The site on this Bacteroidales phage protein poses a mixed chemical problem. An acidic loop lies beside exposed aromatic side chains, with an arginine nearby, so a binder has to cover nonpolar surface while finding partners for charges of both signs. Our binder is a nanobody, numbered sequentially along its chain. Every structure and binding effect here is predicted by computation, not measured.

Target: MEVYCVKVEYEGARVSNNSTCHILWSSLEGAKESLKRERDYILQHNPWLNNENCIEKDEDEYFYVHDDDDYYTVTISKETVHD

Starting nanobody: QVQLVETGGGLVQAGGSLRLSCAASGSTSSIDRYGWFRQAPGKEREFVATIKWSTGNTYYADSVKGRFTISRDNGKNMVYLQMHSLKPEDTAIYYCAALEDNAGRLPYYFDYWGQGTQVTVSS

A model of the two together, with the target as the first chain:
Amino acid sequence: MEVYCVKVEYEGARVSNNSTCHILWSSLEGAKESLKRERDYILQHNPWLNNENCIEKDEDEYFYVHDDDDYYTVTISKETVHD
Amino acid sequence: QVQLVETGGGLVQAGGSLRLSCAASGSTSSIDRYGWFRQAPGKEREFVATIKWSTGNTYYADSVKGRFTISRDNGKNMVYLQMHSLKPEDTAIYYCAALEDNAGRLPYYFDYWGQGTQVTVSS
Repeated sequence: MEVYCVKVEYEGARVSNNSTCHILWSSLEGAKESLKRERDYILQHNPWLNNENCIEKDEDEYFYVHDDDDYYTVTISKETVHD
Repeated sequence: QVQLVETGGGLVQAGGSLRLSCAASGSTSSIDRYGWFRQAPGKEREFVATIKWSTGNTYYADSVKGRFTISRDNGKNMVYLQMHSLKPEDTAIYYCAALEDNAGRLPYYFDYWGQGTQVTVSS
């Protein structure tokens, strides 16, 4: 069985302050919608990142944005669930 | 709990200058960022400036870049917004806000907000 994993990664200026979240989807369409929601949420809550100098990747399956202090990545990967 | 109190608002002519202050009190040791936001009548609240407390790095909305400066006094838990070359479109209620460091959580709205201080720029 194949599932799609949306991974949200945050890395802060303080080296030890990292976090990762995984959200599993049965369809790629659902995963892409999830990535868009996470992307929009990140930019809404960090409005100084919402510009071309900070947004390094802005794609259906790969979003990457940062300033000098905070780094956010949202990616989609396909995973196989084994019996 | 964190309380934020803004001061320094007032009436100023276009081209003028004004400095806003934000005094933070309470459990401030976990604050990751302070910010200034503003809300004009009939408009949504918008971002103005933010400072990362640990590094002192500053970030600005494009509409104020080069005219406004956010700064801090670590020893007094004070945050400032120095405004120069003010325009009528800068007229708004200005809010100080603080974002608590919430490790392991995705970003969210600033947690603490002041009551706001009115800035009015006359033409």

## Round 1: Gly104 and Tyr108

With serine in place of Gly104 and isoleucine in place of Tyr108, predicted affinity is essentially unchanged. Both CDR3 positions only graze the target, before and after, so there is probably little to lose. The starting sequence remains the working design.

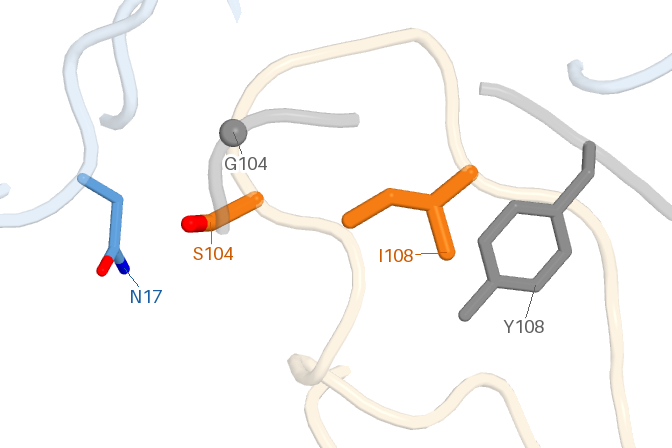
Ser104 and Ile108 near target Asn17, with old side chains gray, new ones orange and target residues blue. These views use one predicted model apiece and draw its polar contacts as dashes; the text follows the consensus of the predictions, so the two can differ.

## Round 2: Arg33 and Lys52

Serine in place of Arg33, with arginine in place of Lys52, ranks lower. Arg33 lies against the target's Trp48 and pairs with its Asp67 and Asp70, while Lys52 also pairs with Asp70. Serine has neither that reach nor that charge, a plausible cause, but the variant cannot be placed reliably and neither change is isolated.

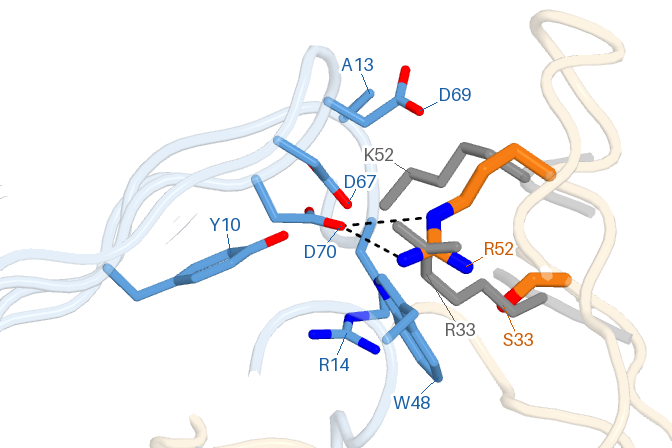
Ser33 and Arg52 with target Trp48, Asp67, Asp69 and Asp70.

## Round 3: Tyr59 and Asp101

Phenylalanine in place of Tyr59 and asparagine in place of Asp101 are predicted to be severely damaging together. The pair removes the hydroxyl that bonds to target Asp69 and the charge that pairs with target Arg14. No trustworthy pose shows which loss matters.

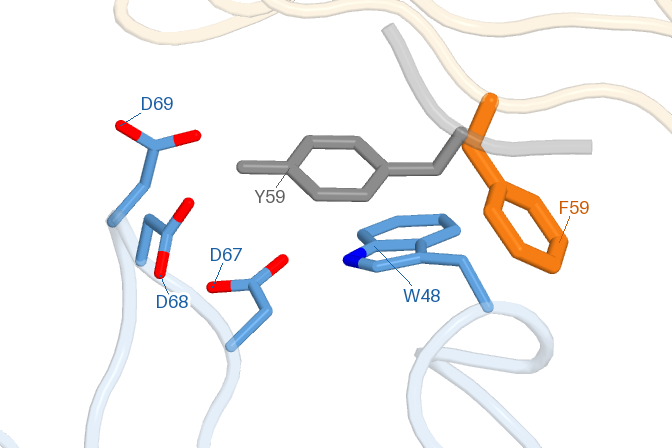
Phe59 beside target Trp48, Asp67 and Asp69.

## Round 4: Gly104 and Tyr109

Valine in place of Gly104, plus asparagine in place of Tyr109, is predicted to be tolerated, without gain. Val104 makes no lasting contact. Asn109 rests on target His45 as tyrosine did, suggesting that this contact needs no ring. Neither change is kept.

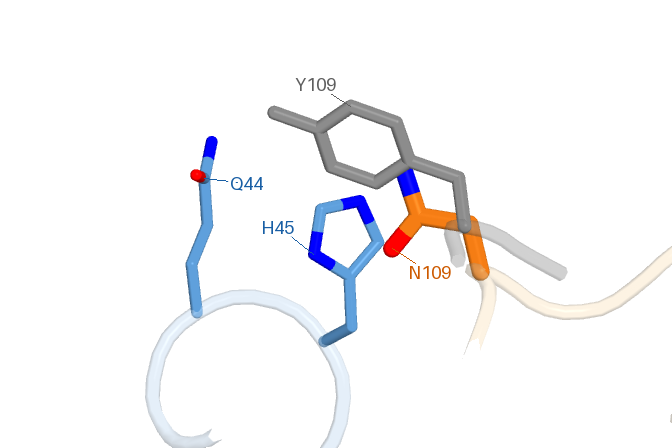
Asn109 beside target Gln44 and His45.

## Round 5: Asp101 and Tyr109

Asparagine in place of Asp101 and leucine in place of Tyr109 leave predicted affinity level, and the working design stands. Asn101 gives up the salt bridge to target Arg14 but still hydrogen-bonds to Asn17, and Leu109 covers target His45. Since Asn101 is accommodated here, suspicion for round 3 falls on Phe59.

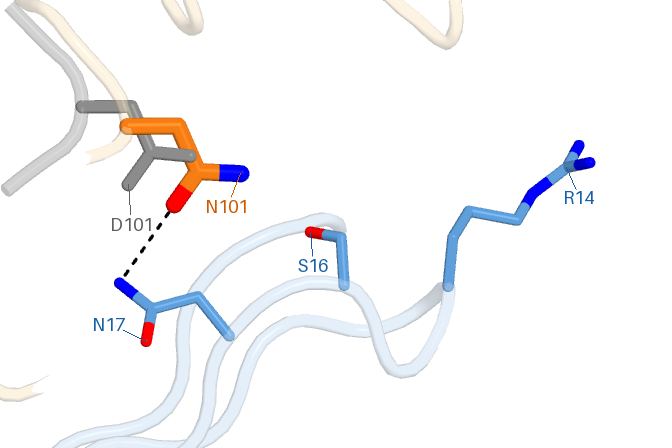
Asn101 with target Arg14, Ser16 and Asn17.

## Round 6: Ser54 and Thr55

With lysine in place of Ser54 and isoleucine in place of Thr55, predicted affinity falls sharply. Isoleucine cannot reproduce threonine's hydrogen bond to target Asp69, and lysine brings positive charge to a position bordering target Arg14. Either could hurt, and the pose is too uncertain to say.

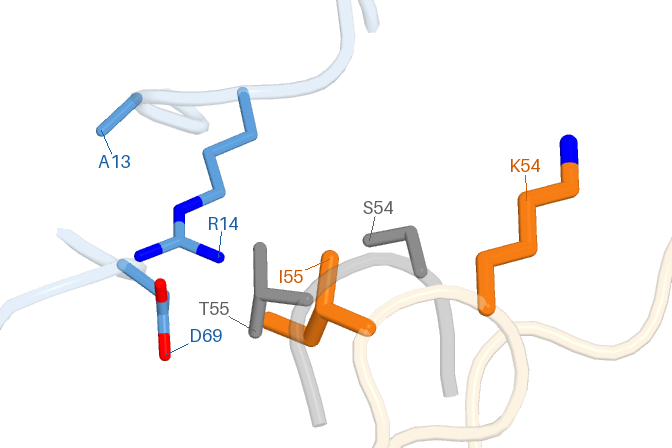
Lys54 and Ile55 near target Arg14 and Asp69.

## Round 7: Leu106 and Tyr109

Methionine in place of Leu106, with leucine in place of Tyr109, ranks about the same. The flexible methionine keeps leucine's contact with target Val8 and reaches Cys21, while Leu109 again meets target His45. The extra reach brings no evident benefit, and neither change is retained.

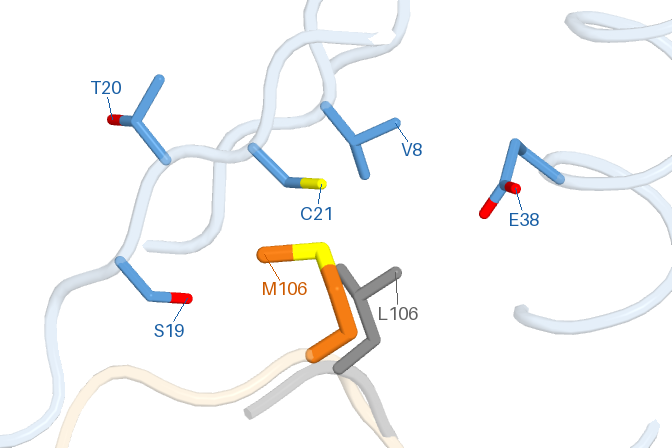
Met106 with target Val8, Ser19 and Cys21.

## Round 8: Tyr59 and Asp101

Predicted affinity is lower with phenylalanine in place of Tyr59 and tryptophan in place of Asp101. No dependable pose emerges. The hydroxyl serving target Asp69 is again missing, although a bulky indole at the polar site by target Arg14 and Asn17 could also contribute.

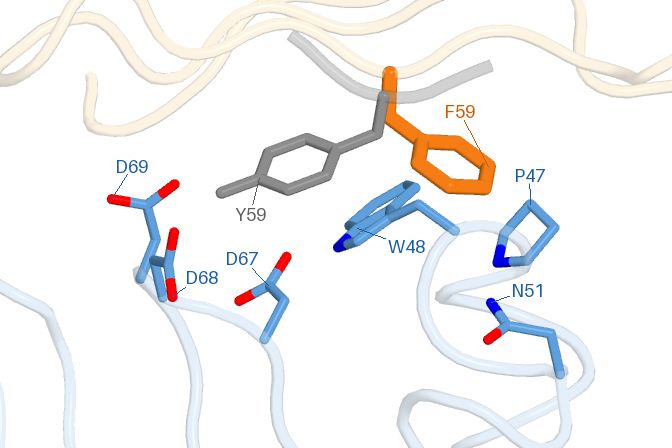
Phe59 with target Pro47, Trp48, Asp67 and Asp69.

## Round 9: Asp101 and Pro107

Glutamate in place of Asp101, with phenylalanine in place of Pro107, ranks higher and becomes the working design. Glu101 preserves the salt bridge to target Arg14 and the hydrogen bond to Asn17, and its longer chain now lies against Asn17. Phe107 loses proline's backbone bond to target Tyr41 and only brushes Tyr72, while the binder's Leu106 gains contact with target Ser19. The contacts hint at glutamate, but the changes cannot be separated.

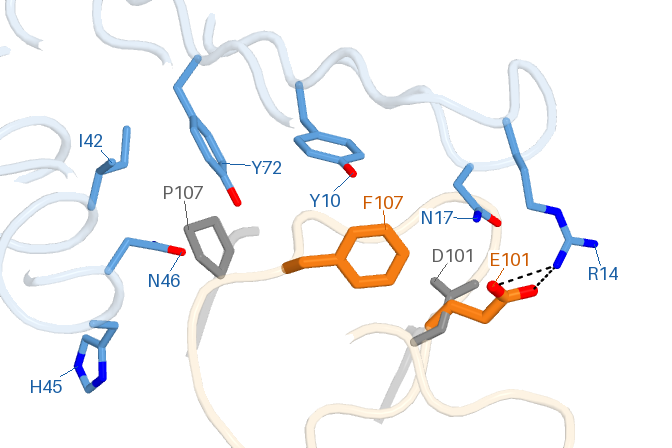
Glu101 and Phe107 with target Arg14, Asn17 and Tyr72.

## Round 10: Phe107 and Tyr109

Predicted affinity falls with leucine in place of Phe107 and valine in place of Tyr109. Val109 still meets target His45, but Leu107 has no persistent contact, and the binder's Glu101 lets go of target Asn17. The pair may unsettle the CDR3 loop more broadly.

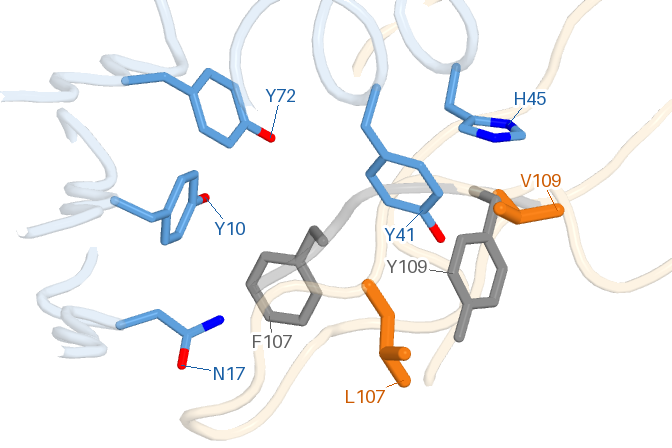
Leu107 and Val109 with target Tyr41, His45 and Tyr72.

## Round 11: Leu99 and Tyr109

Methionine in place of Leu99 and arginine in place of Tyr109 are predicted to be advantageous, and both are carried forward. Met99 just reaches target His45, Asn46 and Trp48, where leucine made no stable contact, and Arg109 takes over the packing on His45. The binder's Glu101 loses its hydrogen bond to target Asn17, so the contacts offer no clear explanation for the gain.

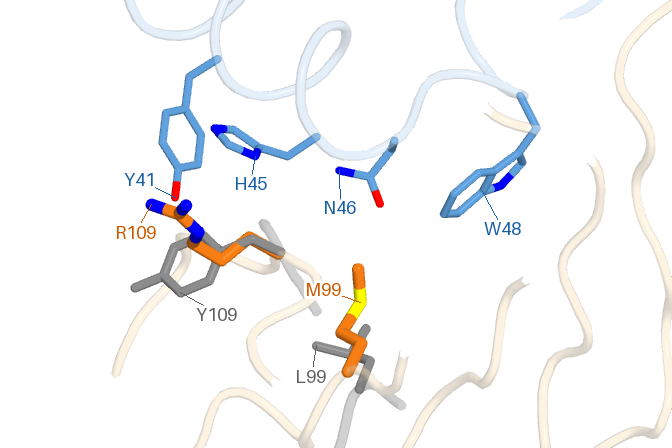
Met99 and Arg109 near target His45, Asn46 and Trp48.

## Round 12: Ser54 and Tyr59

Tyrosine in place of Ser54, plus histidine in place of Tyr59, makes little difference to predicted affinity and is not kept. Tyr54 settles against target Arg14. His59 still packs against target Trp48 and Asp67, and hydrogen-bonds to Asp67 instead of Asp69. Set beside the phenylalanine variants, this suggests that position 59 needs a ring able to donate a hydrogen bond.

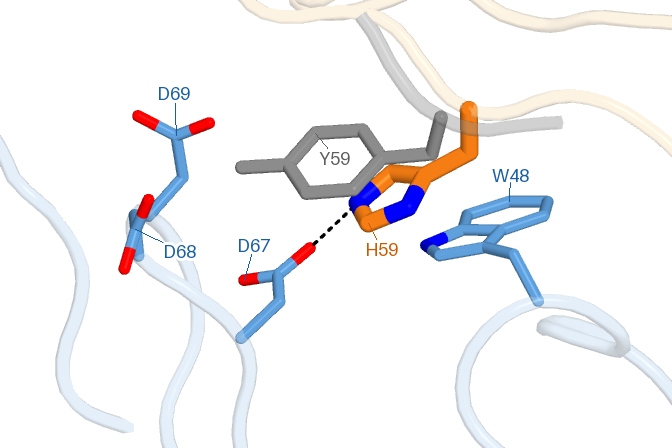
His59 with target Trp48, Asp67 and Asp69.

## Round 13: Asn102 and Leu106

With leucine in place of Asn102 and histidine in place of Leu106, the design ranks level, so the working design stays. Position 102 contributes little contact either way. His106 trades packing on target Val8, Ser19, Thr20 and Cys21 for a hydrogen bond to Glu38, which may compensate.

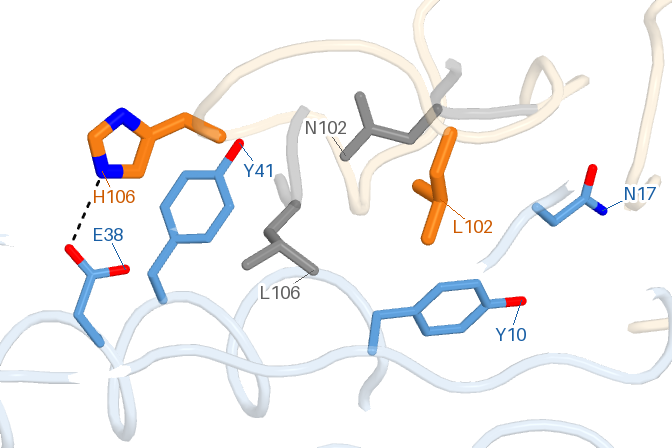
Leu102 and His106 with target Asn17, Glu38 and Tyr41.

## Round 14: Thr50 and Glu101

Tyrosine in place of Thr50 and tyrosine in place of Glu101 rank far lower, with no credible pose. Thr50 already sits against target Trp48, so a large ring may crowd it. Tyr101 also forfeits the salt bridge to target Arg14, though round 5 suggests that charge alone is dispensable.

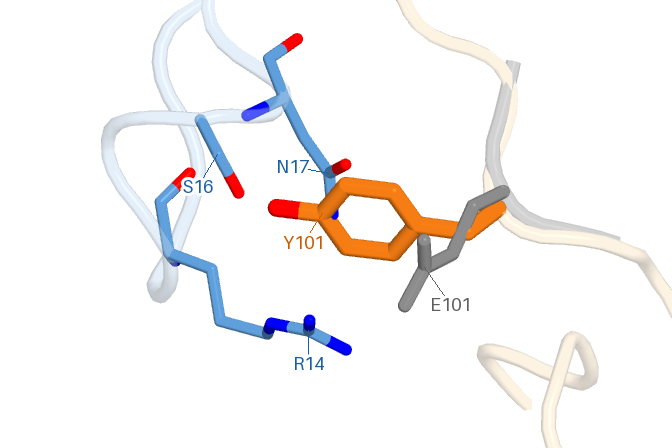
Tyr101, laid onto the working design's pose, near target Arg14 and Asn17.

## Round 15: Asp32 and Leu106

Predicted affinity falls steeply with leucine in place of Asp32 and asparagine in place of Leu106. Leu32 removes a likely repulsion from target Asp70, but the small, polar Asn106 leaves the surface around target Val8 without finding another partner. The pose shifts: the binder's Lys52 and Asn57 engage target Asp68, while its Arg33 loses target Asp70 and its Thr55 loses the bond to Asp69. The new polar contacts apparently fail to make up the loss.

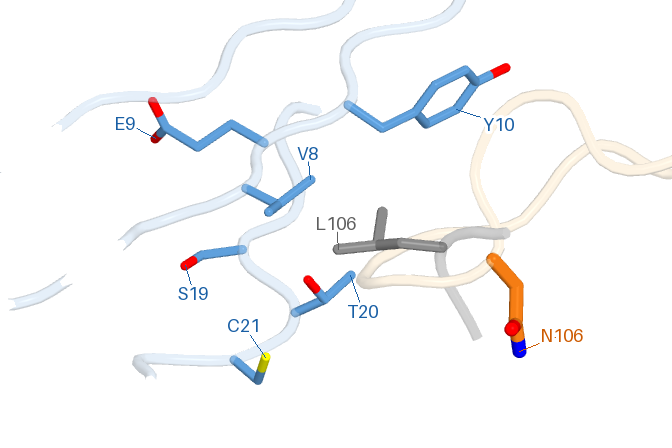
Asn106 near target Val8, Ser19, Thr20 and Cys21.

## Round 16: Thr55 and Arg109

Lysine in place of Thr55, with leucine in place of Arg109, is predicted to be damaging. Leu109 maintains the packing on target His45. Lys55, despite its complementary charge, merely skims target Asp68 and Asp69, giving up threonine's hydrogen bond and packing. As in round 6, losing that short polar side chain is a plausible cause, though Arg109 may also matter.

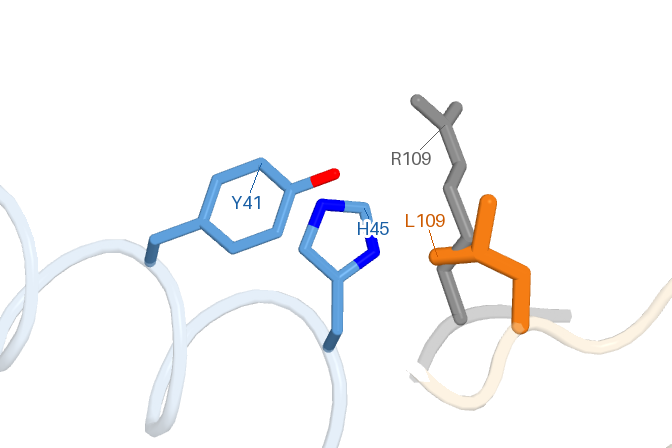
Leu109 beside target Tyr41 and His45.

## Round 17: Leu106 and Phe107

With phenylalanine in place of Leu106 and proline in place of Phe107, predicted affinity rises, and both changes are kept. Phe106 stays on target Val8 but exchanges the Ser19 to Cys21 stretch for Glu9, Tyr10 and Tyr72. The restored proline fits against target Tyr41, Ile42 and Tyr72, where Phe107 packed only on Tyr41. Backbone hydrogen bonds also appear, from the binder's Tyr108 to target Tyr72 and from its Ser29 to target Arg14. The pair seems to seat CDR3 better on this aromatic surface.

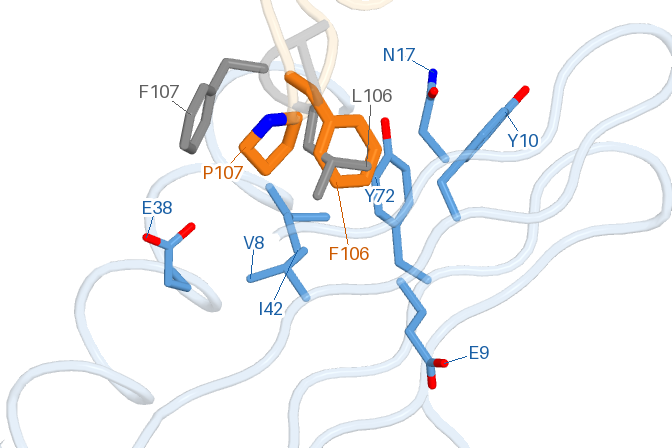
Phe106 and Pro107 with target Val8, Tyr10, Ile42 and Tyr72.

## What the target asks for

The best design carries Met99, Glu101, Phe106 and Arg109. It ranks far higher than the start, and its interface is modelled with confidence.

Final nanobody: QVQLVETGGGLVQAGGSLRLSCAASGSTSSIDRYGWFRQAPGKEREFVATIKWSTGNTYYADSVKGRFTISRDNGKNMVYLQMHSLKPEDTAIYYCAAMEENAGRFPYRFDYWGQGTQVTVSS

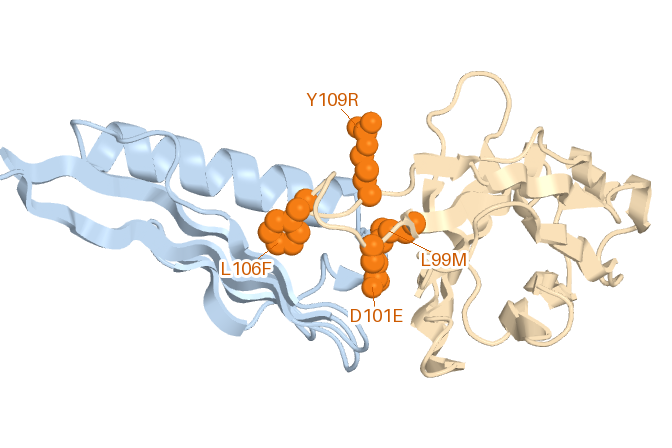
The final complex, target pale blue and binder pale orange, with side chains changed from the start as orange spheres.

At the target's acidic loop, the predictions favor positive charge at binder positions 33 and 52, a short hydrogen-bonding residue at 55, and tyrosine or histidine at 59. Asn57 adds a bond to target Asp69. Target Trp48 is covered by the binder's Arg33, Phe47, Thr50, Tyr59 and Phe110, although Phe47, Asn57 and Phe110 are never varied.

In CDR3 they favor phenylalanine at 106 followed by proline, against the target's Val8, Tyr10 and Tyr72 surface. Position 109 covers target His45 with many side chains, and 102 and 104 appear permissive. Glu101 comes with a gain, but its salt bridge does not last: in the final model it lies near target Asp70, and the binder's Asp32 pairs with target Arg14.

The predictions argue against removing hydrogen-bond donors at 55 or 59, shortening Arg33, putting large rings at 50 or 101, and leaving 106 without a partner. All these changes come in pairs, so each warning is an inference.